Tuning a minibinder against a phage integrase SAM-like domain

The target is a phage integrase SAM-like domain-containing protein from Bacteroidales, possibly just one domain of it: MLTVSQLLQARPDYFENHEKIKNGKLVKSVGTASMYKQLRNSLANFVQTKFRKELSRYYFTDITQTCLLEYVVFLEKRGIENGNKAGLRQLLRMFRALVNHAADELHMYGANPAIFESAAEKMARG

The starting design is a 65-residue minibinder: DNIEYAAAIVFDALLKAPDDETFDEVRTRFTAIIRRALERNGGRLRFSPEDMAELEEVAREFFSR

Here is the predicted structure of the unmutated complex.
């Protein structure tokens, strides 16, 4: 069974390899792979800081709404300290994409895209 | 649960922000509220009714234009 860490190793490799064979349109695939690598590093730092453990011991069941809200605060603090807030928006998009892929395509236990749903989407479902 | 509803409010705004400037403004305001809630509760995330009202006002303000 793949873990969060194993999937974050696999996703950059996938995009680097598949986009290389699409008539030299490597820039977009390299950009997507780069963003997944940035998410991997950012999440590893968060997990170490908050839970004092390596990303390899962080599971999809650990990705709760509480965790997401705390991650946003972590990104804000890091952005202020580093003077660079440009990637935070894309990091959140990539995080959602990771969870969606794990749940919808790989059917991984504990991966729950509903944690990213808007209030309107939640009301429409129930 | 307040956490579920708070997350829905926050991520609705953050994931739907139309540009980086709007995203940064909304994020700054949300993180201030979340940080204060964490500090008030000893590092545990809990939202008071007042915190929820603030989150809702931020979202309403930005979704109005």
């Amino acid at each position: 069974m793949l873990t969060v860490s194993q999937l974050l190793q696999a996703r950059p490799d996938y995009f680097e390899n598949h986009e290389k064979i699409k008539n030299g349109k490597l820039v977009k695939s390299v950009g997507t792979a780069s963003m997944y690598k940035q998410l991997r590093n950012s999440l590893a730092n968060f997990v170490q800081t908050k839970f004092r453990k390596e990303l390899s011991r962080y599971y999809f069941t650990d990705i709760t709404q509480t965790c997401l809200l705390e991650y946003v605060v972590f990104l804000e603090k890091r952005g202020i300290e580093n003077g660079n807030k440009a990637g935070l928006r894309q990091l959140l998009r990539m995080f959602r994409a990771l969870v969606n892929h794990a749940a919808d395509e790989l059917h991984m236990y504990g991966a729950n895209p509903a944690i990213f749903e808007s209030a309107a989407e939640k009301m429409a479902r129930g | 649960d307040n956490i579920e509803y708070a997350a829905a409010i926050v991520f609705d705004a953050l994931l739907k922000a139309p540009d980086d400037e709007t995203f940064d403004e909304v994020r700054t305001r949300f993180t201030a509220i979340i940080r204060r809630a964490l500090e008030r509760n000893g590092g545990r995330l809990r939202f008071s009714p007042e915190d929820m009202a603030e989150l809702e006002e931020v979202a309403r303000e930005f979704f109005s234009r």

The site is mostly helical. Binder helix 1 lies across a hydrophobic patch that includes target L68, L69, V72, L92 and F116, while helix 2 reaches target V73 and L88 and the charged E76 and R89. Throughout, residues numbered 65 or higher are the target's, and lower numbers are the binder's.

Every structure and binding outcome here comes from computation, and nothing has been measured. Each step changes the parent, meaning the best design so far.

1. The first change is I34K, in helix 2, where the isoleucine rests against target V73. When it is modeled, the complex is severely destabilized. The binder no longer has a reliable predicted placement, so there are no new contacts to inspect. A charge probably sits poorly against this hydrophobic surface. The starting design remains the parent.

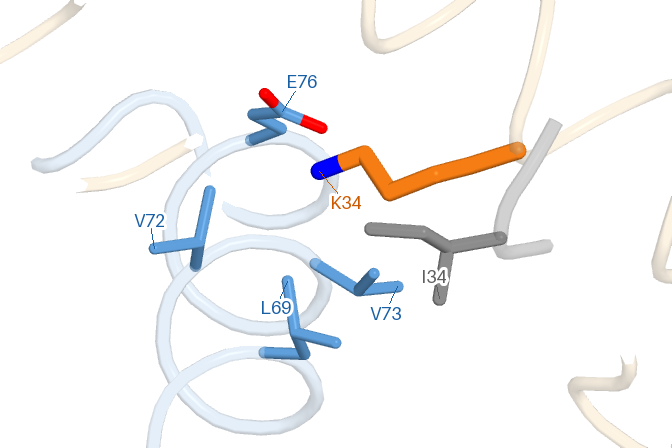
I34K with target L69, V72, V73 and E76; in close-ups the old side chain is gray, the new one orange and target residues blue. In every panel, a dashed line is a polar contact in that particular model; the discussion ignores those that don't recur across predictions.

2. Next come I3L, L14M and R27L. I3 touches target Q65 and T66, and L14 touches V72 and L92. R27 forms a salt bridge with E76, contacts L88 and lies near the like-charged K85. Predicted affinity is roughly maintained. L3 makes only glancing contact, M14 meets L92 and R93 with a backbone hydrogen bond to R89, and L27 finds V72. Gains and losses may cancel, and the parent stays.

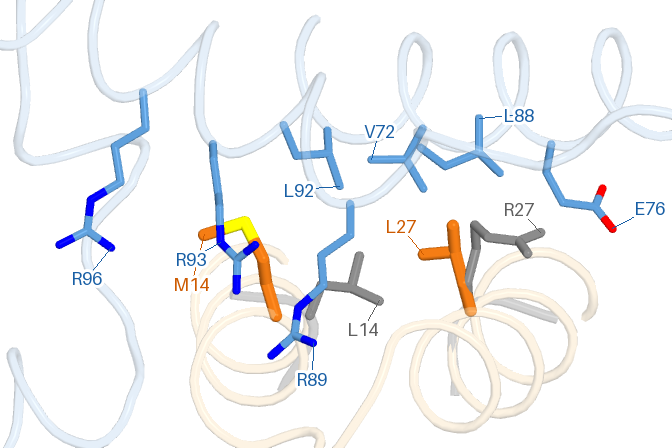
L14M and R27L with target V72, E76, R89, L92 and R93.

3. T28S removes a methyl group from a helix 2 residue that only grazes target E76. After the change, the binder is expected to bind as before. Serine grazes E76 too, suggesting that the methyl contributes little. The change is not kept.

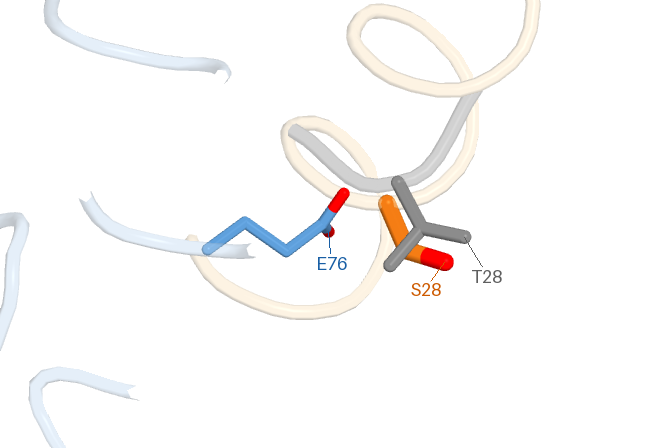
T28S beside target E76.

4. F11M replaces a helix 1 ring that sits among target L68, L69, V72 and L92. According to the prediction, this variant binds better than the parent. Methionine keeps L68 and L92 and reaches F116. Binder L15 and A17 gain backbone hydrogen bonds to R93, although R27 loses its salt bridge. The flexible side chain may let the helix settle more comfortably than the rigid ring does. This becomes the parent.

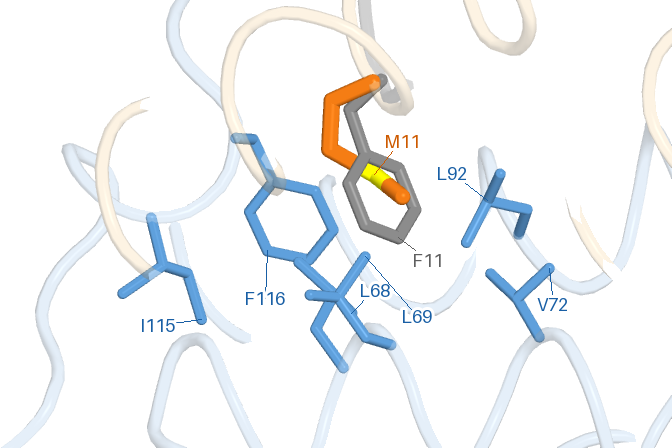
F11M among target L68, L69, V72, L92 and F116.

5. T28S is now made on the new parent, where threonine still only brushes target E76. In the model, the complex is essentially unaffected. Serine makes the same marginal contact, and T28 stays.

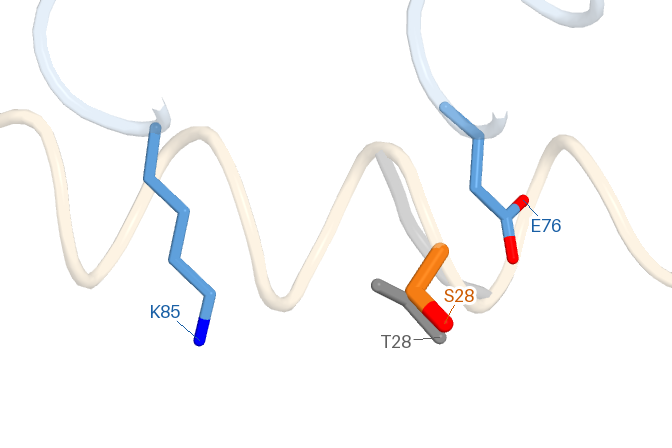
T28S with target E76 and K85.

6. This step combines I3V, D24F and R27A. I3 touches target Q65, D24 touches K85, and R27 lies against E76, close to the positive K85. Computed affinity increases relative to the parent. F24 spreads across E76, G79, I80, K85 and L88, V3 touches Q65 and T66, and A27 hardly reaches the target. Binder D20 gains a hydrogen bond to the G87 backbone, and T28 gains one to E76. The ring's packing and relief of charge repulsion are both plausible causes, but neither is isolated. All three changes carry forward.

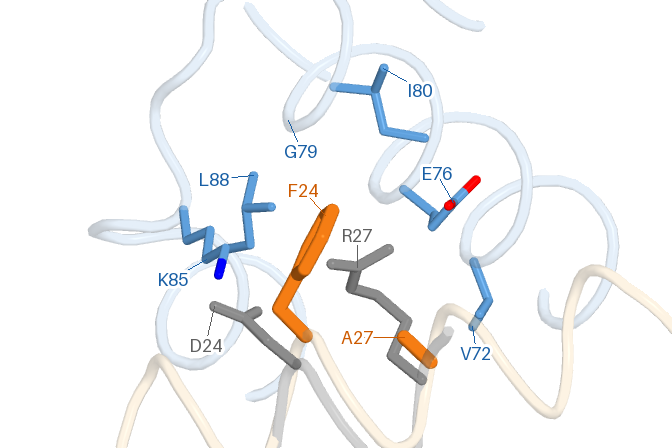
D24F and R27A with target V72, E76, G79, I80, K85 and L88.

7. E4D, A8G and T28S each shorten a side chain. E4 skims target Q65 and K122, A8 rests on S118, and T28 hydrogen-bonds to E76. Afterward, the binder is expected to hold about as tightly as before. D4 gains a hydrogen bond to Q65 and a salt bridge with K122, G8 makes only faint contact, and S28 keeps the bond to E76. The parent is unchanged.

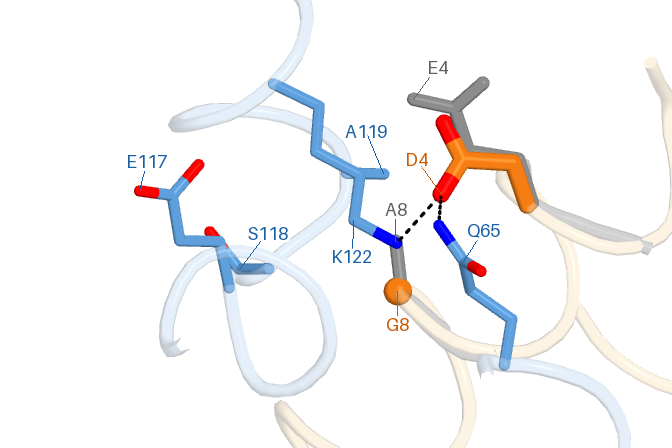
A8G and E4D with target Q65, S118, A119 and K122.

8. E4D is made alone, at the glutamate that skims target Q65 and K122. The variant is predicted to bind much like the parent. Aspartate again forms the hydrogen bond and salt bridge, but such polar contacts may do little more than replace interactions with water. E4 stays.

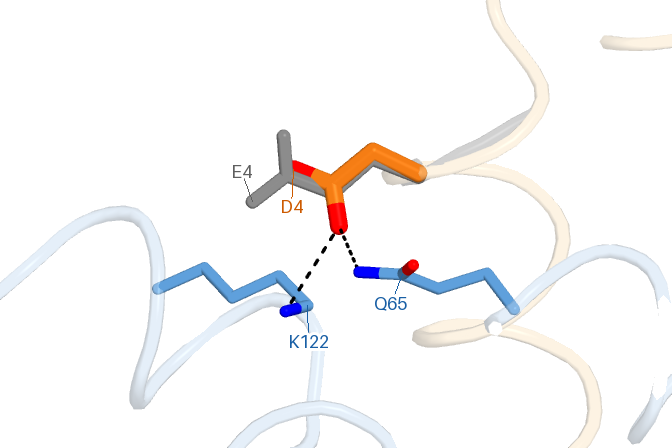
E4D with target Q65 and K122.

9. T28S is made alone, with threonine now hydrogen-bonded to target E76. The modeled complex is about as stable as before. Serine preserves both bond and packing, so either hydroxyl side chain seems to serve. The parent stands.

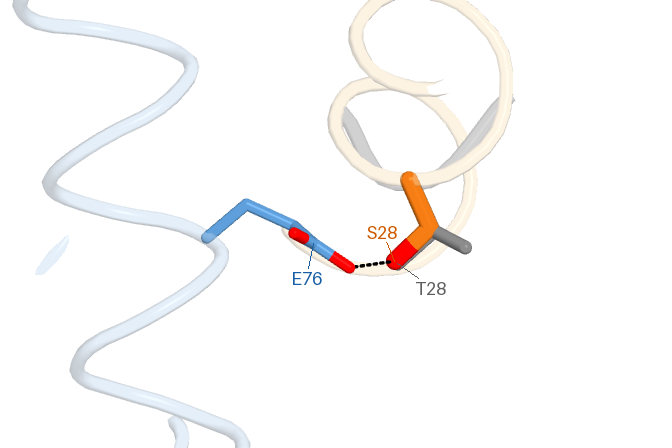
T28S next to target E76.

10. V10L, D20F and T31I come together. V10 touches target L69, and T31 touches V72, V73 and E76. D20 contacts A86, hydrogen-bonds to the G87 backbone and pairs with R89. Predicted affinity decreases. L10 shifts to V72, I31 keeps the same neighbors, and F20 scarcely reaches R89. Losing the aspartate's polar contacts is a plausible cost, though packing along helix 1 also shifts. None of the three is kept.

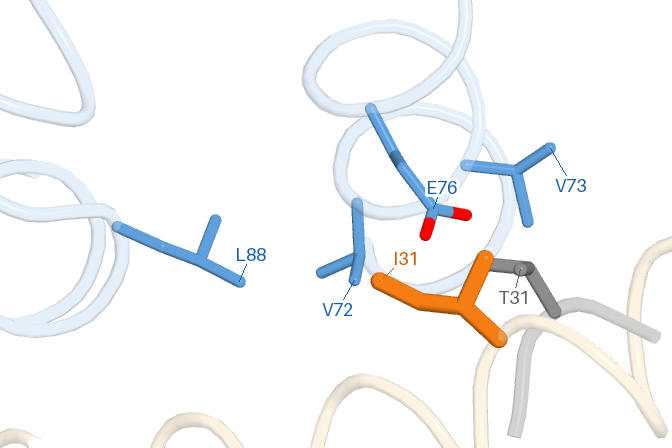
T31I with target V72, V73, E76 and L88.

11. A8G removes the helix 1 methyl group that rests on target S118. After this change, binding is expected to stay much the same. Glycine only brushes E117 and S118, suggesting that the alanine's contact is minor. The parent keeps A8.

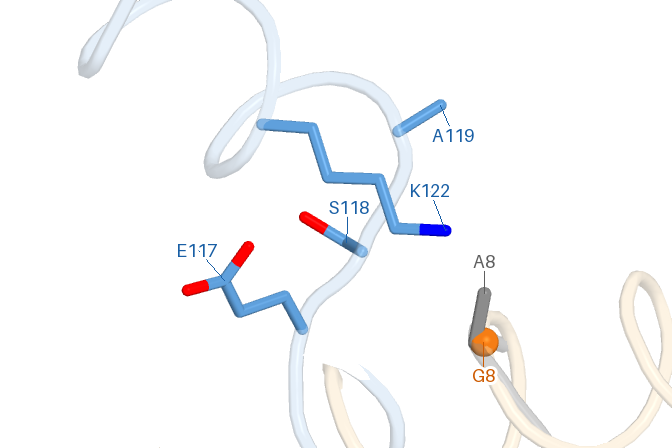
A8G with target E117, S118, A119 and K122.

12. D20L swaps the aspartate that engages target A86, G87 and R89 for a similarly shaped, nonpolar residue. According to the prediction, it binds worse than the parent. Leucine touches A86 and R89 but can form neither the salt bridge nor the side-chain hydrogen bond. Together with step 10, this suggests that the carboxylate matters here. D20 stays.

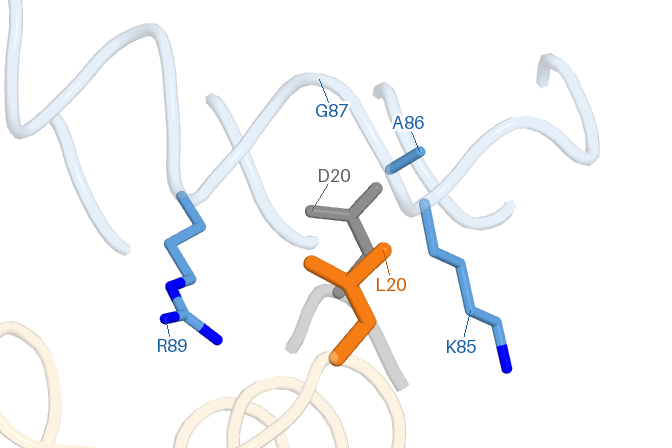
D20L with target K85, A86, G87 and R89.

13. R35M changes a helix 2 arginine that lies against target V73 and forms a salt bridge with E76. When it is modeled, the complex is largely unaffected. Methionine keeps V73 and adds K77, so the salt bridge may be dispensable or offset by the new packing. The change is not adopted.

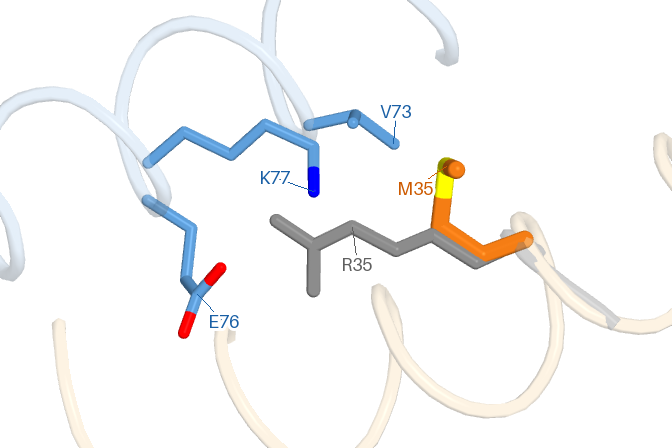
R35M with target V73, E76 and K77.

14. The next changes are A7S, D19A and F23Y. A7 touches target Q65 and L69, loop residue D19 grazes R89, and F23 nestles against L88, R89 and L92. Computed affinity falls. S7 and A19 keep their predecessors' contacts, but Y23 loses L92, and binder D20 loses A86 and G87. The added hydroxyl may suit this leucine-lined spot poorly, although the other changes could contribute. The parent is retained.

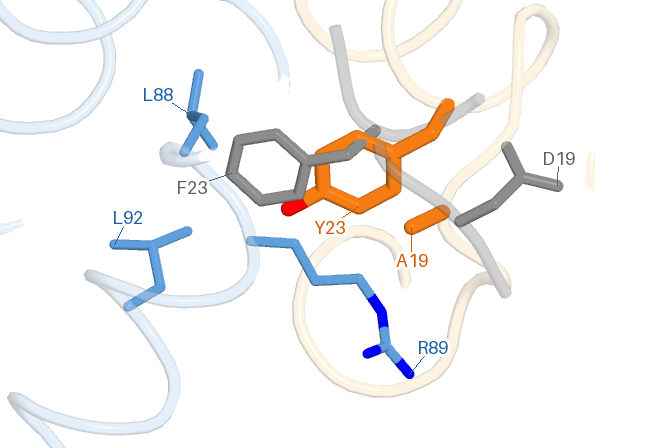
F23Y and D19A with target L88, R89 and L92.

15. D19Q, F24H and R35W follow. D19 grazes target R89, F24 covers the patch around I80 and L88, and R35 contacts V73 and E76. After these changes, the binder is predicted to bind more loosely. Q19 remains marginal and W35 touches V73 and K77, while H24 retains only a faint contact with E76. Binder D20 again loses A86 and G87. The smaller, more polar ring at 24 is a reasonable suspect, but it is not tested alone. The set is dropped.

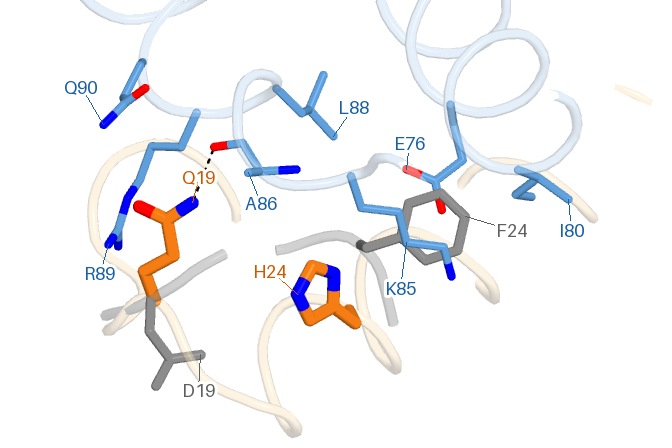
F24H and D19Q with target E76, I80, K85, L88 and R89.

16. This step makes E4L, A17S and R35Q. E4 skims target Q65 and K122, loop residue A17 has a backbone hydrogen bond to R89, and R35 contacts V73 and E76. The prediction puts the variant about level with the parent. L4 leans on Q65, S17 keeps the backbone bond, and Q35 keeps V73. The salt bridge at 35 again looks optional. The parent stays.

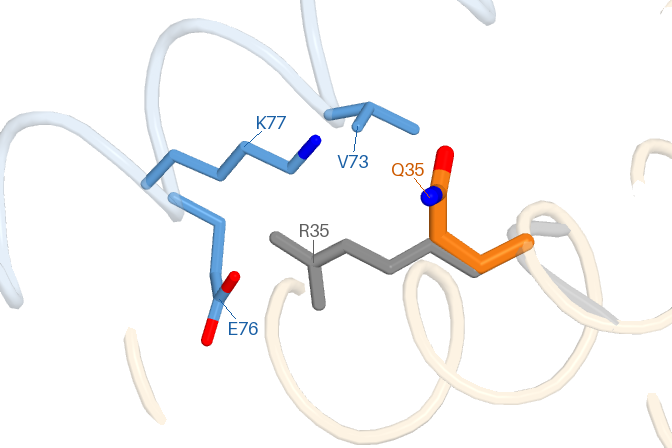
R35Q with target V73, E76 and K77.

17. F23L replaces the helix 2 ring that touches target L88, R89 and L92. In the model, the complex is destabilized. Leucine holds only R89, and binder D20 loses its hydrogen bond to G87. Hydrophobicity alone seems insufficient: the ring probably spans both target leucines and helps position its neighbors. F23 is retained.

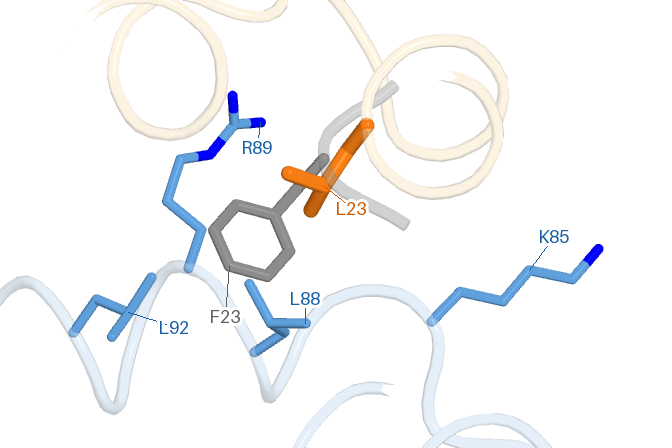
F23L with target K85, L88, R89 and L92.

18. L15A trims a helix 1 leucine that contacts target L92, R93, R96 and F116 and has a backbone hydrogen bond to R93. Predicted affinity is roughly maintained. Alanine makes no steady contact with the target, and despite some gains elsewhere, the contacts do not explain why this is tolerated. The parent stands.

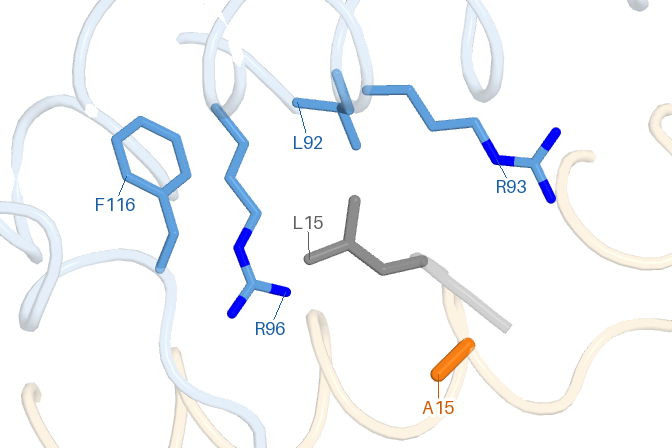
L15A with target L92, R93, R96 and F116.

The best design overall comes from step 6. It carries I3V, F11M, D24F and R27A and is predicted to bind better than the start: DNVEYAAAIVMDALLKAPDDETFFEVATRFTAIIRRALERNGGRLRFSPEDMAELEEVAREFFSR

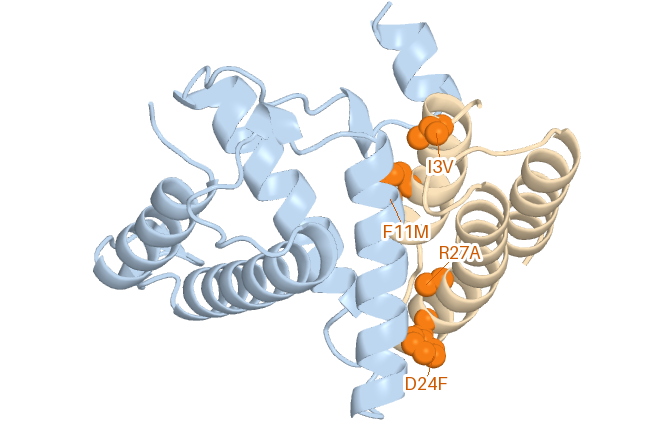
The final complex, with the target pale blue, the binder pale orange and side chains that differ from the start as orange spheres.

The predictions favor a hydrophobic binder face with a well-placed acid. At binder position 11, methionine is preferred to phenylalanine against target L68, L92 and F116. Position 20 favors aspartate, which engages target R89 and the G87 backbone, and position 23 favors phenylalanine against L88 and L92. Phenylalanine at 24, covering the patch around target I80, is favored in combination with V3 and A27, though their separate contributions are unknown.

Binder positions 4, 8, 15, 28 and 35 each tolerate at least one substitution, and adding a salt bridge at 4 or removing one at 35 makes little predicted difference. What the models disfavor is a nonpolar replacement at 20, leucine at 23 and, less certainly, tyrosine at 23 or histidine at 24. Above all, they favor keeping the hydrophobic isoleucine at 34 against target L69 and V73, and avoiding lysine there.